Designing a minibinder against a PylC N-terminal domain-containing protein

How does a small helical protein grip a surface that is part grease and part charge? This site, on a PylC N-terminal domain-containing protein from Sphingobacterium, set phenylalanine, leucine and proline side chains beside charged residues and loop backbone. A binder had to cover the nonpolar surfaces while leaving the polar groups a partner or access to water.

Target sequence: MQKILITYGTRPLAQRLAKQFSDKFEVVFASSEEVPSFLQANYLKIPTGVNPTYAHELLKLSLDKQIDYILPLGESEINSLAESKLLFEEYDIIPLVPNLSDLPVYFTIENPPSQAEIHIYLQGKGLDVEQKLHLPATGLLMVSDDQEELALVTI

Starting minibinder, 67 residues: GLEGLTKEELFELFKTAVIKVLQNPEPGNAEKGLKLMEAYAERIEELDPTFTELRSSIAWVKNFVNQ

In silico complex, binder last:
Amino acid sequence: MQKILITYGTRPLAQRLAKQFSDKFEVVFASSEEVPSFLQANYLKIPTGVNPTYAHELLKLSLDKQIDYILPLGESEINSLAESKLLFEEYDIIPLVPNLSDLPVYFTIENPPSQAEIHIYLQGKGLDVEQKLHLPATGLLMVSDDQEELALVTI
Amino acid sequence: GLEGLTKEELFELFKTAVIKVLQNPEPGNAEKGLKLMEAYAERIEELDPTFTELRSSIAWVKNFVNQ
């Protein structure tokens, strides 16, 4: 079973996604946020997405923990990983983020309600859903019924 | 009830309640879980007044469920 690292594991969105992915992926949580001491073992410690070392630390951590996919939930994390996407892919680690050139055109939706259907995609192929998008989009997306509108989901 | 439990057993129940709320934070489940956390914390503090981090952990869970 492939391993997916989900950031902001200390937020309800991450827990929702972990439950949704549990039959297809081994989920590993990461967070830059403080947690009660008895929960510290449940989360890998990472810097914030605005920290200049973010991509480097995520790459090192992902290699150490044998992560296959990184799902960042923070906007700054998404931007940082998009900038380094090719570096991660050289090590067979796939950041589930849009290409850097595509980021400016995405409408973002923060913390969508629980009834909103959201899924992860890799080059248009649903990873947690049997679906193929018209566009070869990558990331955590909310998709309109006719697939004409895609929104990037964040914390 | 809780009278026969050690503080270690009560803390395991406290941690279990936290995990169950994190896994299902809907308002009904969160309310039940938070009440259990408070009951366990109160009893633990009766047994060991120096036990720390219980109330801060409850506050952290309250913040989690409001996000």

All structures and binding effects described here were computed, and none was tested by experiment.

At the start, Phe11, Phe14, Lys15 and Val18 on the binder's first helix gathered around target Phe38. On its third helix, Trp60 lay against target Thr10, Val35, Pro36 and Leu39, while Phe64 covered target Thr10, Arg11, Pro12 and Gln15. Every mutation below was made in the binder. Each mutant was built from and compared with the reference, meaning the best design so far.

Mutant 1. With Ile19Leu and Ser57Leu, the design was predicted to bind far worse. Ile19 on the first helix had grazed target Leu39 and Asn42, and Ser57 on the third had rested on target Pro36. Leucine may have been too bulky for the serine's place, but the mutant could not be placed reliably enough to tell. The starting design remained the reference.

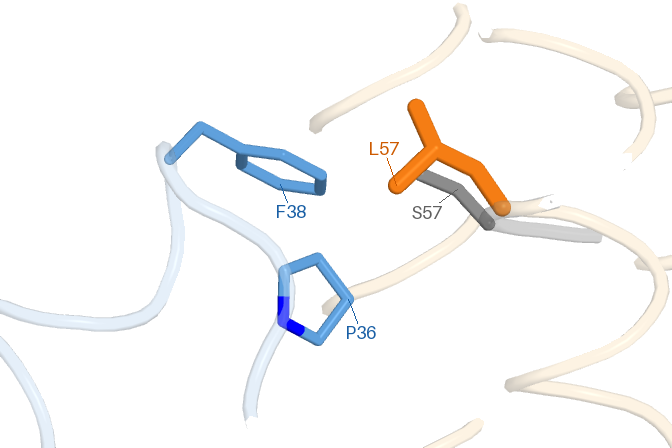
Ser57Leu beside target Pro36 and Phe38, with the old side chain in gray, the new one in orange and target residues in blue. Throughout, dashed lines are the polar contacts of just the one model drawn; the text goes by what most predictions agree on, which may be fewer bonds.

Mutant 2. Trp60Val and Gln67Tyr were expected to reduce affinity sharply. Besides its broad packing, Trp60 had hydrogen-bonded to the backbone of target Glu34. Gln67, at the binder's tail, had bonded to target Arg11 and the backbone of target Asn111. No dependable complex emerged, plausibly in part because valine has neither tryptophan's wide face nor its ring NH.

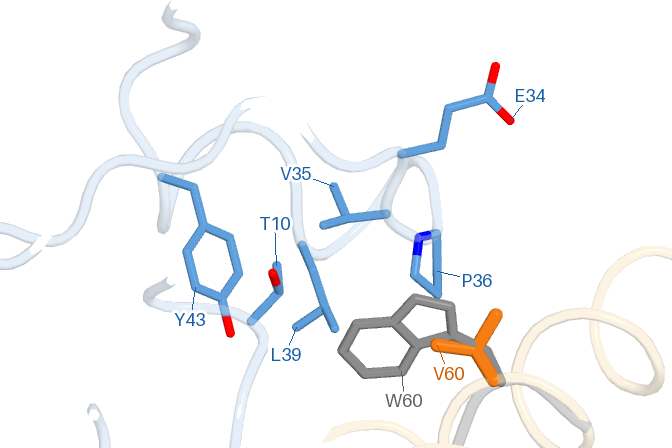
Trp60Val, overlaid on the reference pose, among target Thr10, Glu34, Val35, Pro36, Leu39 and Tyr43.

Mutant 3. Lys15Leu and Trp60Phe made the design much less likely to bind, by the model. Lys15 had leaned on target Phe38, as lysine's long hydrocarbon stem allows. Phenylalanine kept a ring at position 60, though a smaller one that cannot donate a hydrogen bond. The binding arrangement became uncertain, and either mutation could have been responsible.

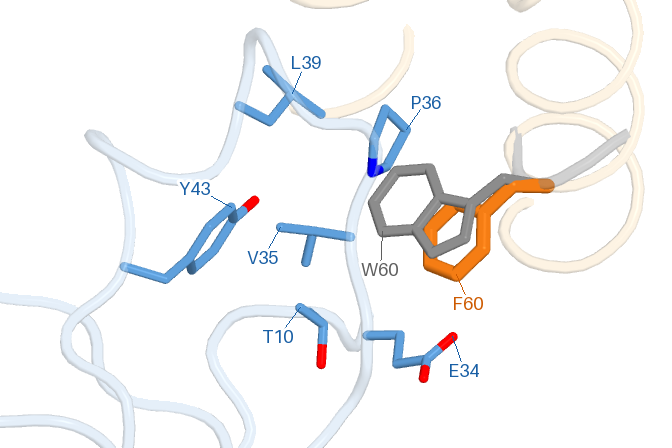
Trp60Phe, overlaid on the reference pose, near target Thr10, Glu34, Val35, Pro36 and Leu39.

Mutant 4. For Glu42Asp and Phe64Trp, the predicted effect was positive. Trp64 kept the packing on target Arg11, Pro12 and Gln15 and formed a hydrogen bond to the backbone of target Thr10. Meanwhile, Trp60 stopped packing against target Thr10, and Gln67 against target Arg11. Position 42, on the second helix, had no lasting target contact in either form, so the new bond was a plausible but unisolated cause. Both mutations entered the reference.

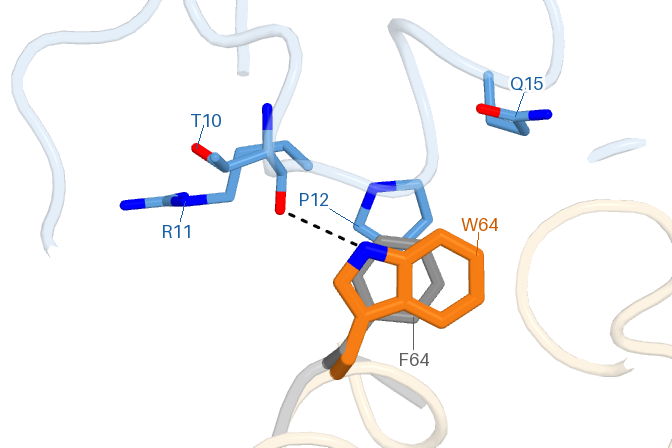
Phe64Trp with target Thr10, Arg11, Pro12 and Gln15.

Mutant 5. Phe14Leu with Glu53Trp was predicted to bind much worse. Phe14 had pressed against target Phe38, and Glu53, on the third helix, had hydrogen-bonded to both the side chain and backbone of target Ser37. The pair removed an aromatic partner and a polar attachment together, which may explain why no convincing bound structure was found.

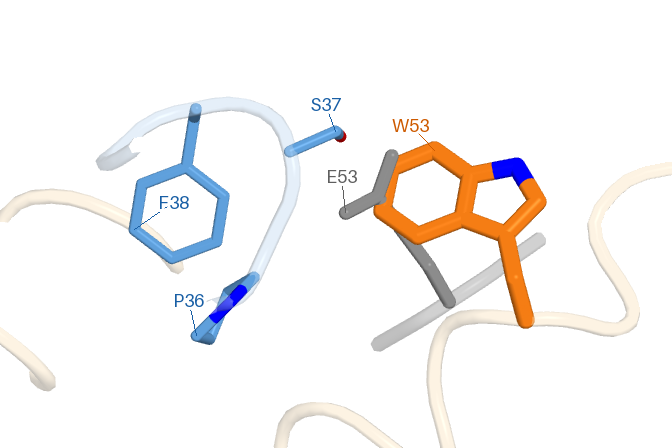
Glu53Trp next to target Pro36, Ser37 and Phe38.

Mutant 6. The predicted effect of Lys15Phe and Ile19Leu was strongly negative. These first-helix positions had met target Phe38 and brushed target Leu39 and Asn42, respectively. Another ring near a phenylalanine can look attractive, but it needs room and a suitable angle. With no trustworthy placement for the mutant, poor fit remained only a guess.

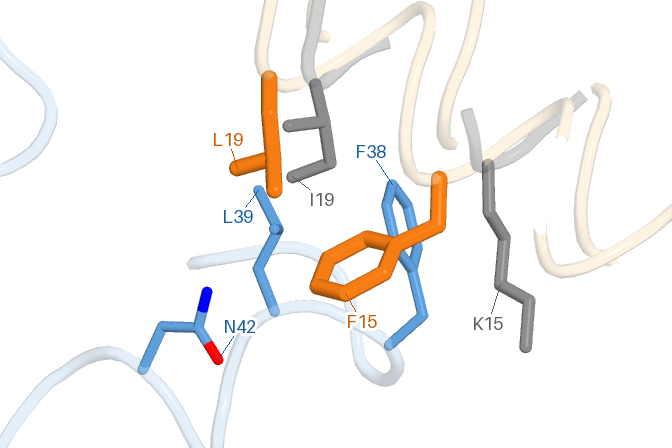
Lys15Phe and Ile19Leu with target Phe38, Leu39 and Asn42.

Mutant 7. Lys15Arg and Glu53Tyr were expected to reduce affinity greatly. Arginine kept the positive charge beside target Phe38 but carried it on a broader group, while tyrosine replaced the carboxylate that had bonded to target Ser37. The model settled on no clear complex, leaving the new contacts unknown.

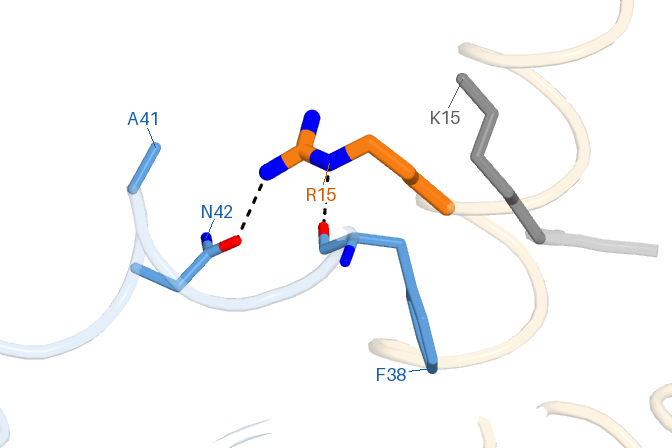
Lys15Arg near target Phe38, Ala41 and Asn42.

Mutant 8. Trp60Val and Trp64Leu left the design far less likely to bind, by the model. Trp60 had covered target Val35, Pro36 and Leu39, and Trp64 had spanned target Thr10 to Pro12 along with Gln15. The replacements were hydrophobic but much smaller, and the binder lost its defined position, suggesting that nonpolar character alone was not enough.

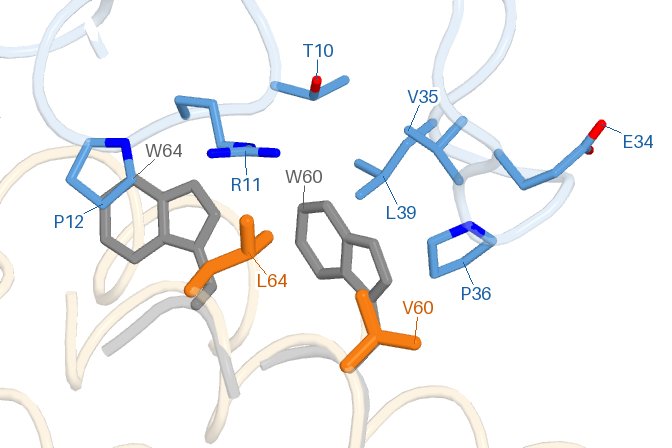
Trp60Val and Trp64Leu, overlaid on the reference pose, with target Thr10 to Pro12, Glu34 to Pro36, and Leu39.

Mutant 9. Trp64Ile and Gln67Ile had a large negative predicted effect. Ile64 only skimmed target Thr10, Arg11 and Pro12, without the backbone hydrogen bond, and Ile67 lost the glutamine's contact with target Pro12. Binder Pro25, Ser57 and Trp60 gained packing on target Pro12, Phe38 and Thr10, respectively, but this apparently did not compensate.

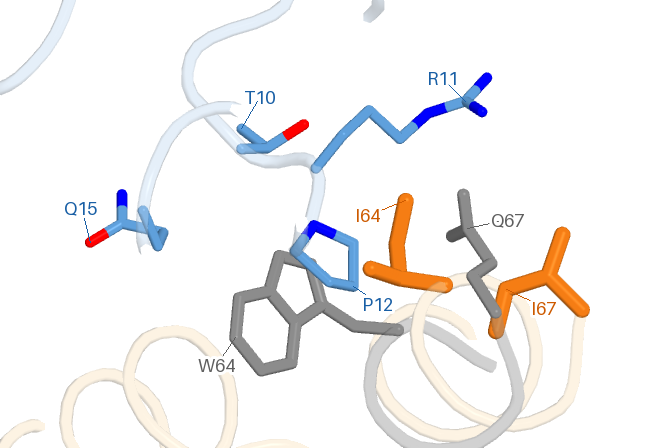
Trp64Ile and Gln67Ile beside target Thr10, Arg11, Pro12 and Gln15.

Mutant 10. The design carrying Val18Ala and Trp64Asn was predicted to bind far worse. Ala18 still touched target Phe38, and some packing appeared elsewhere, including binder Leu22 on target Leu39. Asn64 hydrogen-bonded to both the backbone and side chain of target Thr10 but no longer covered target Arg11, Pro12 or Gln15. Hydrogen bonds seemed a poor substitute for a ring, though the smaller residue at 18 may also have cost something.

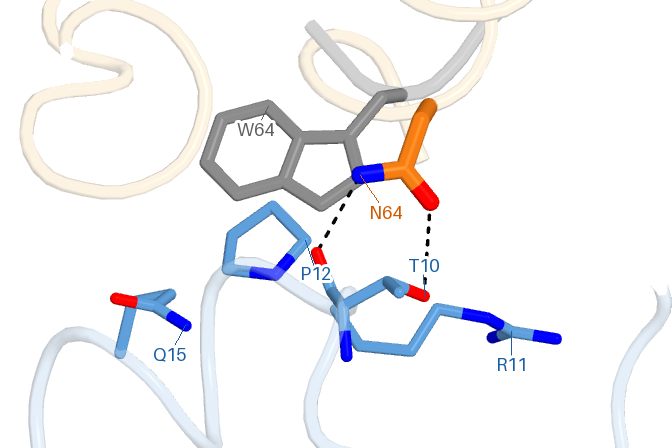
Trp64Asn with target Thr10, Arg11, Pro12 and Gln15.

Mutant 11. Glu53Phe and Trp64Tyr were expected to enhance affinity. Phe53 gave up the bonds to target Ser37 and only grazed target Phe38. Tyr64 lost the backbone bond but lay against target Thr10, Arg11 and Pro12, while Trp60 regained its packing on target Thr10 and Gln67 on target Arg11. A slimmer ring at 64 may have let those neighbors settle. This mutant became the reference.

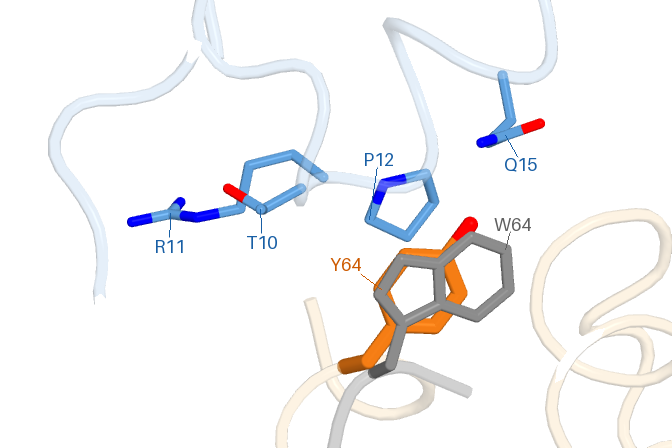
Trp64Tyr beside target Thr10, Arg11, Pro12 and Gln15.

Mutant 12. By the model, Gln23Glu and Tyr64Phe made binding much less likely. Position 23, on the first helix, kept its backbone hydrogen bond to target Lys19. Phe64 covered the same residues as tyrosine plus target Gln15, and Gln67 gained a backbone bond to target Asn111. The mutant had gained a charge and lost a hydroxyl, but its contacts did not explain the drop.

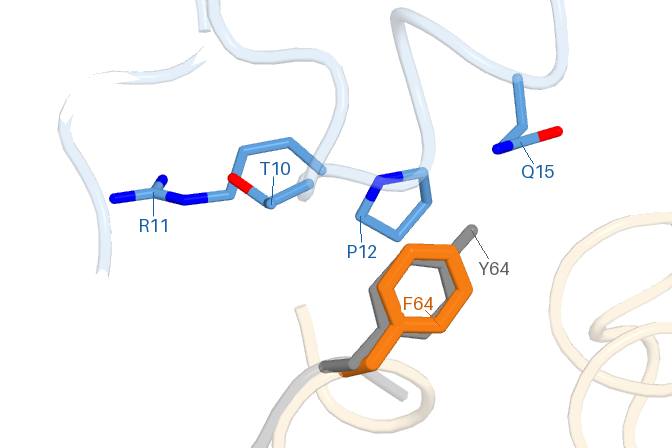
Tyr64Phe near target Thr10, Arg11, Pro12 and Gln15.

Mutant 13. Gln23Glu paired with Phe53Glu was predicted to bind worse. Glu23 retained the backbone bond to target Lys19, and Glu53 traded a light touch on target Phe38 for a hydrogen bond to target Ser37. That bond may not have repaid the cost of drawing a carboxylate partly out of water.

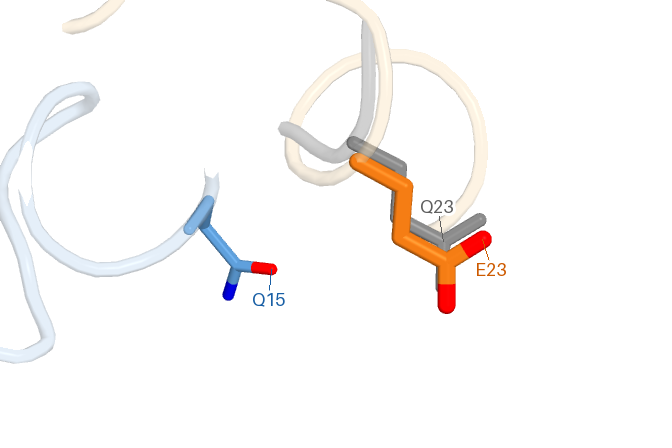
Gln23Glu with target Gln15.

Mutant 14. Leu36Lys and Phe53Glu were expected to reduce affinity substantially. Position 36, on the second helix, had no persistent target contact before or after. This time Glu53 found no stable partner either, and binder Asn24 lost its hydrogen bond to target Lys19. Both losses may have contributed, and mutant 11 remained the reference.

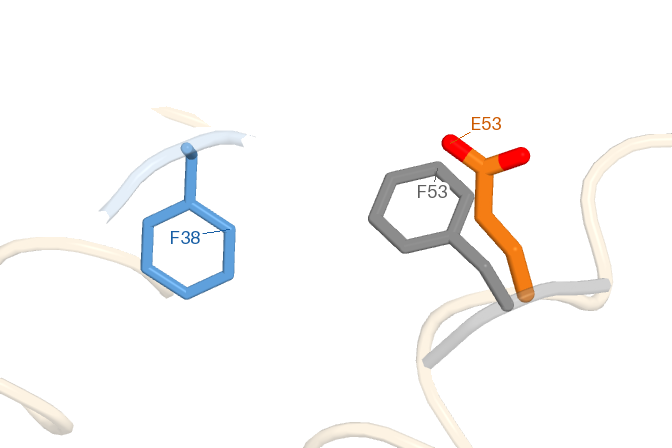
Phe53Glu beside target Phe38.

Mutant 15. Combining Gln23Glu and Leu36Lys gave a design predicted to bind better. Glu23 kept the backbone bond to target Lys19 and Lys36 made no regular contact, so the contacts offered no explanation, although attraction between Glu23 and target Lys19 was conceivable. Both mutations were carried forward. Their success together pointed to Tyr64Phe and Phe53Glu as the likelier liabilities in mutants 12 to 14.

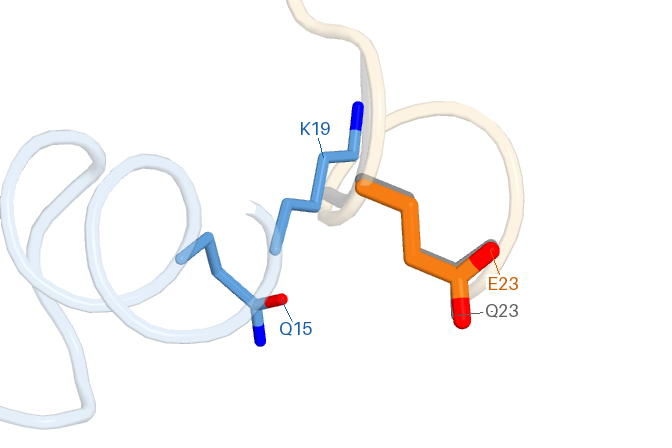
Gln23Glu near target Gln15 and Lys19.

Mutant 16. For Phe11Ser and Phe53Thr, the predicted effect was strongly negative. Phe11 had sat against target Phe38, with Phe53 at the fringe of the same contact. Small polar replacements probably stripped away part of that ring's nonpolar surroundings, and the model could no longer position the binder with confidence.

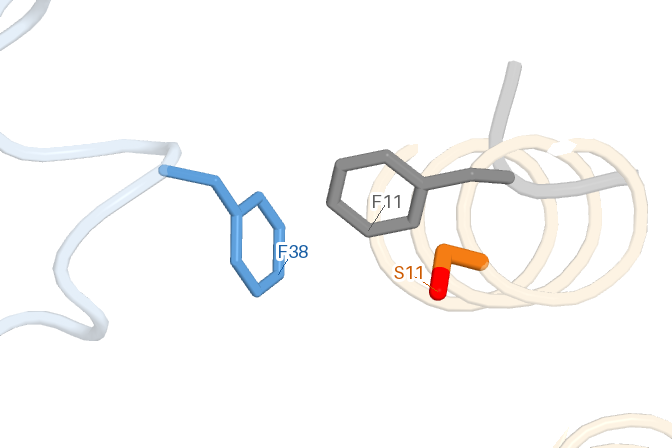
Phe11Ser next to target Phe38.

Mutant 17. Glu8Ala and Ser56His made the design less likely to bind, by the model. Neither position 8 on the first helix nor position 56 on the third engaged the target consistently, before or after. Direct contacts did not account for the decline, and the reference was kept.

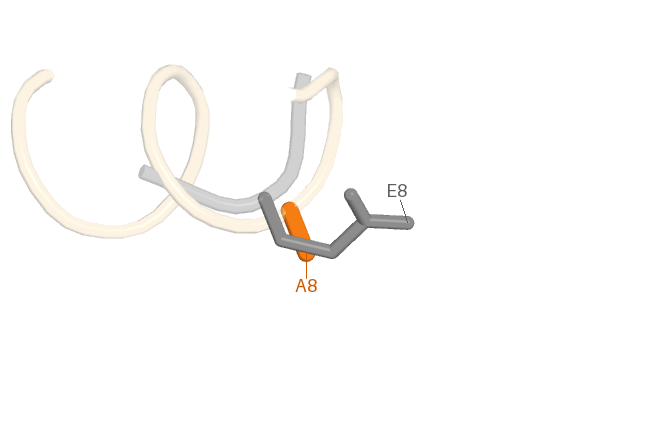
Glu8Ala, with no target residue close enough to be drawn.

Mutant 18. With Leu22Met and Glu23Gln, the design was predicted to bind far worse. Leu22 on the first helix had lightly touched target Gln15, Leu39 and Tyr43, and Glu23 had made the backbone bond to target Lys19. No reliable complex was obtained. Because glutamine had supported that bond in earlier designs, the longer, more flexible methionine was a suspect, though it was never tried alone.

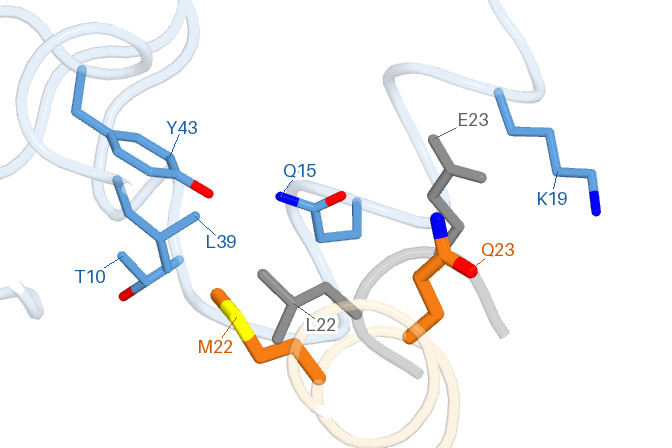
Leu22Met and Glu23Gln among target Thr10, Gln15, Lys19, Leu39 and Tyr43.

The best design overall was mutant 15, which differed from the start by Gln23Glu, Leu36Lys, Glu42Asp, Glu53Phe and Phe64Tyr. It was predicted to bind far better than the starting design, through a confidently modeled interface.

Final sequence: GLEGLTKEELFELFKTAVIKVLENPEPGNAEKGLKKMEAYADRIEELDPTFTFLRSSIAWVKNYVNQ

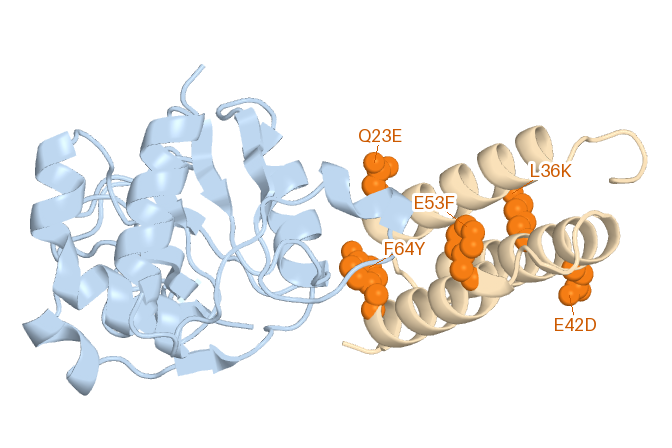
The whole final complex, with the target in pale blue, the binder in pale orange and side chains that differ from the start as orange spheres.

The predictions favored a binder that covered two neighboring patches. Around target Phe38, they favored the rings of binder Phe11 and Phe14, supported by Lys15 and Val18. Across the target's loops, they favored a large aromatic with a hydrogen-bond donor at binder position 60, where tryptophan reached target Thr10, Val35, Pro36 and Leu39 and bonded to the Glu34 backbone. Binder position 64 did best with an aromatic bearing a polar group, tyrosine in the final design, lying over target Thr10, Arg11 and Pro12.

At the edges, the favored binder kept a small Ser57 against target Pro36 and carried phenylalanine rather than glutamate at 53. Its polar groups met the target's positive charges: Gln67 bonded to target Arg11, and Asn24 and the backbone of Glu23 to target Lys19.

The predictions disfavored designs that shrank Trp60, removed the ring at 64 or altered the first-helix residues around target Phe38, and extra hydrogen bonds were no guarantee of improvement. Since the mutations always came in pairs, each of these single-position preferences remained an inference.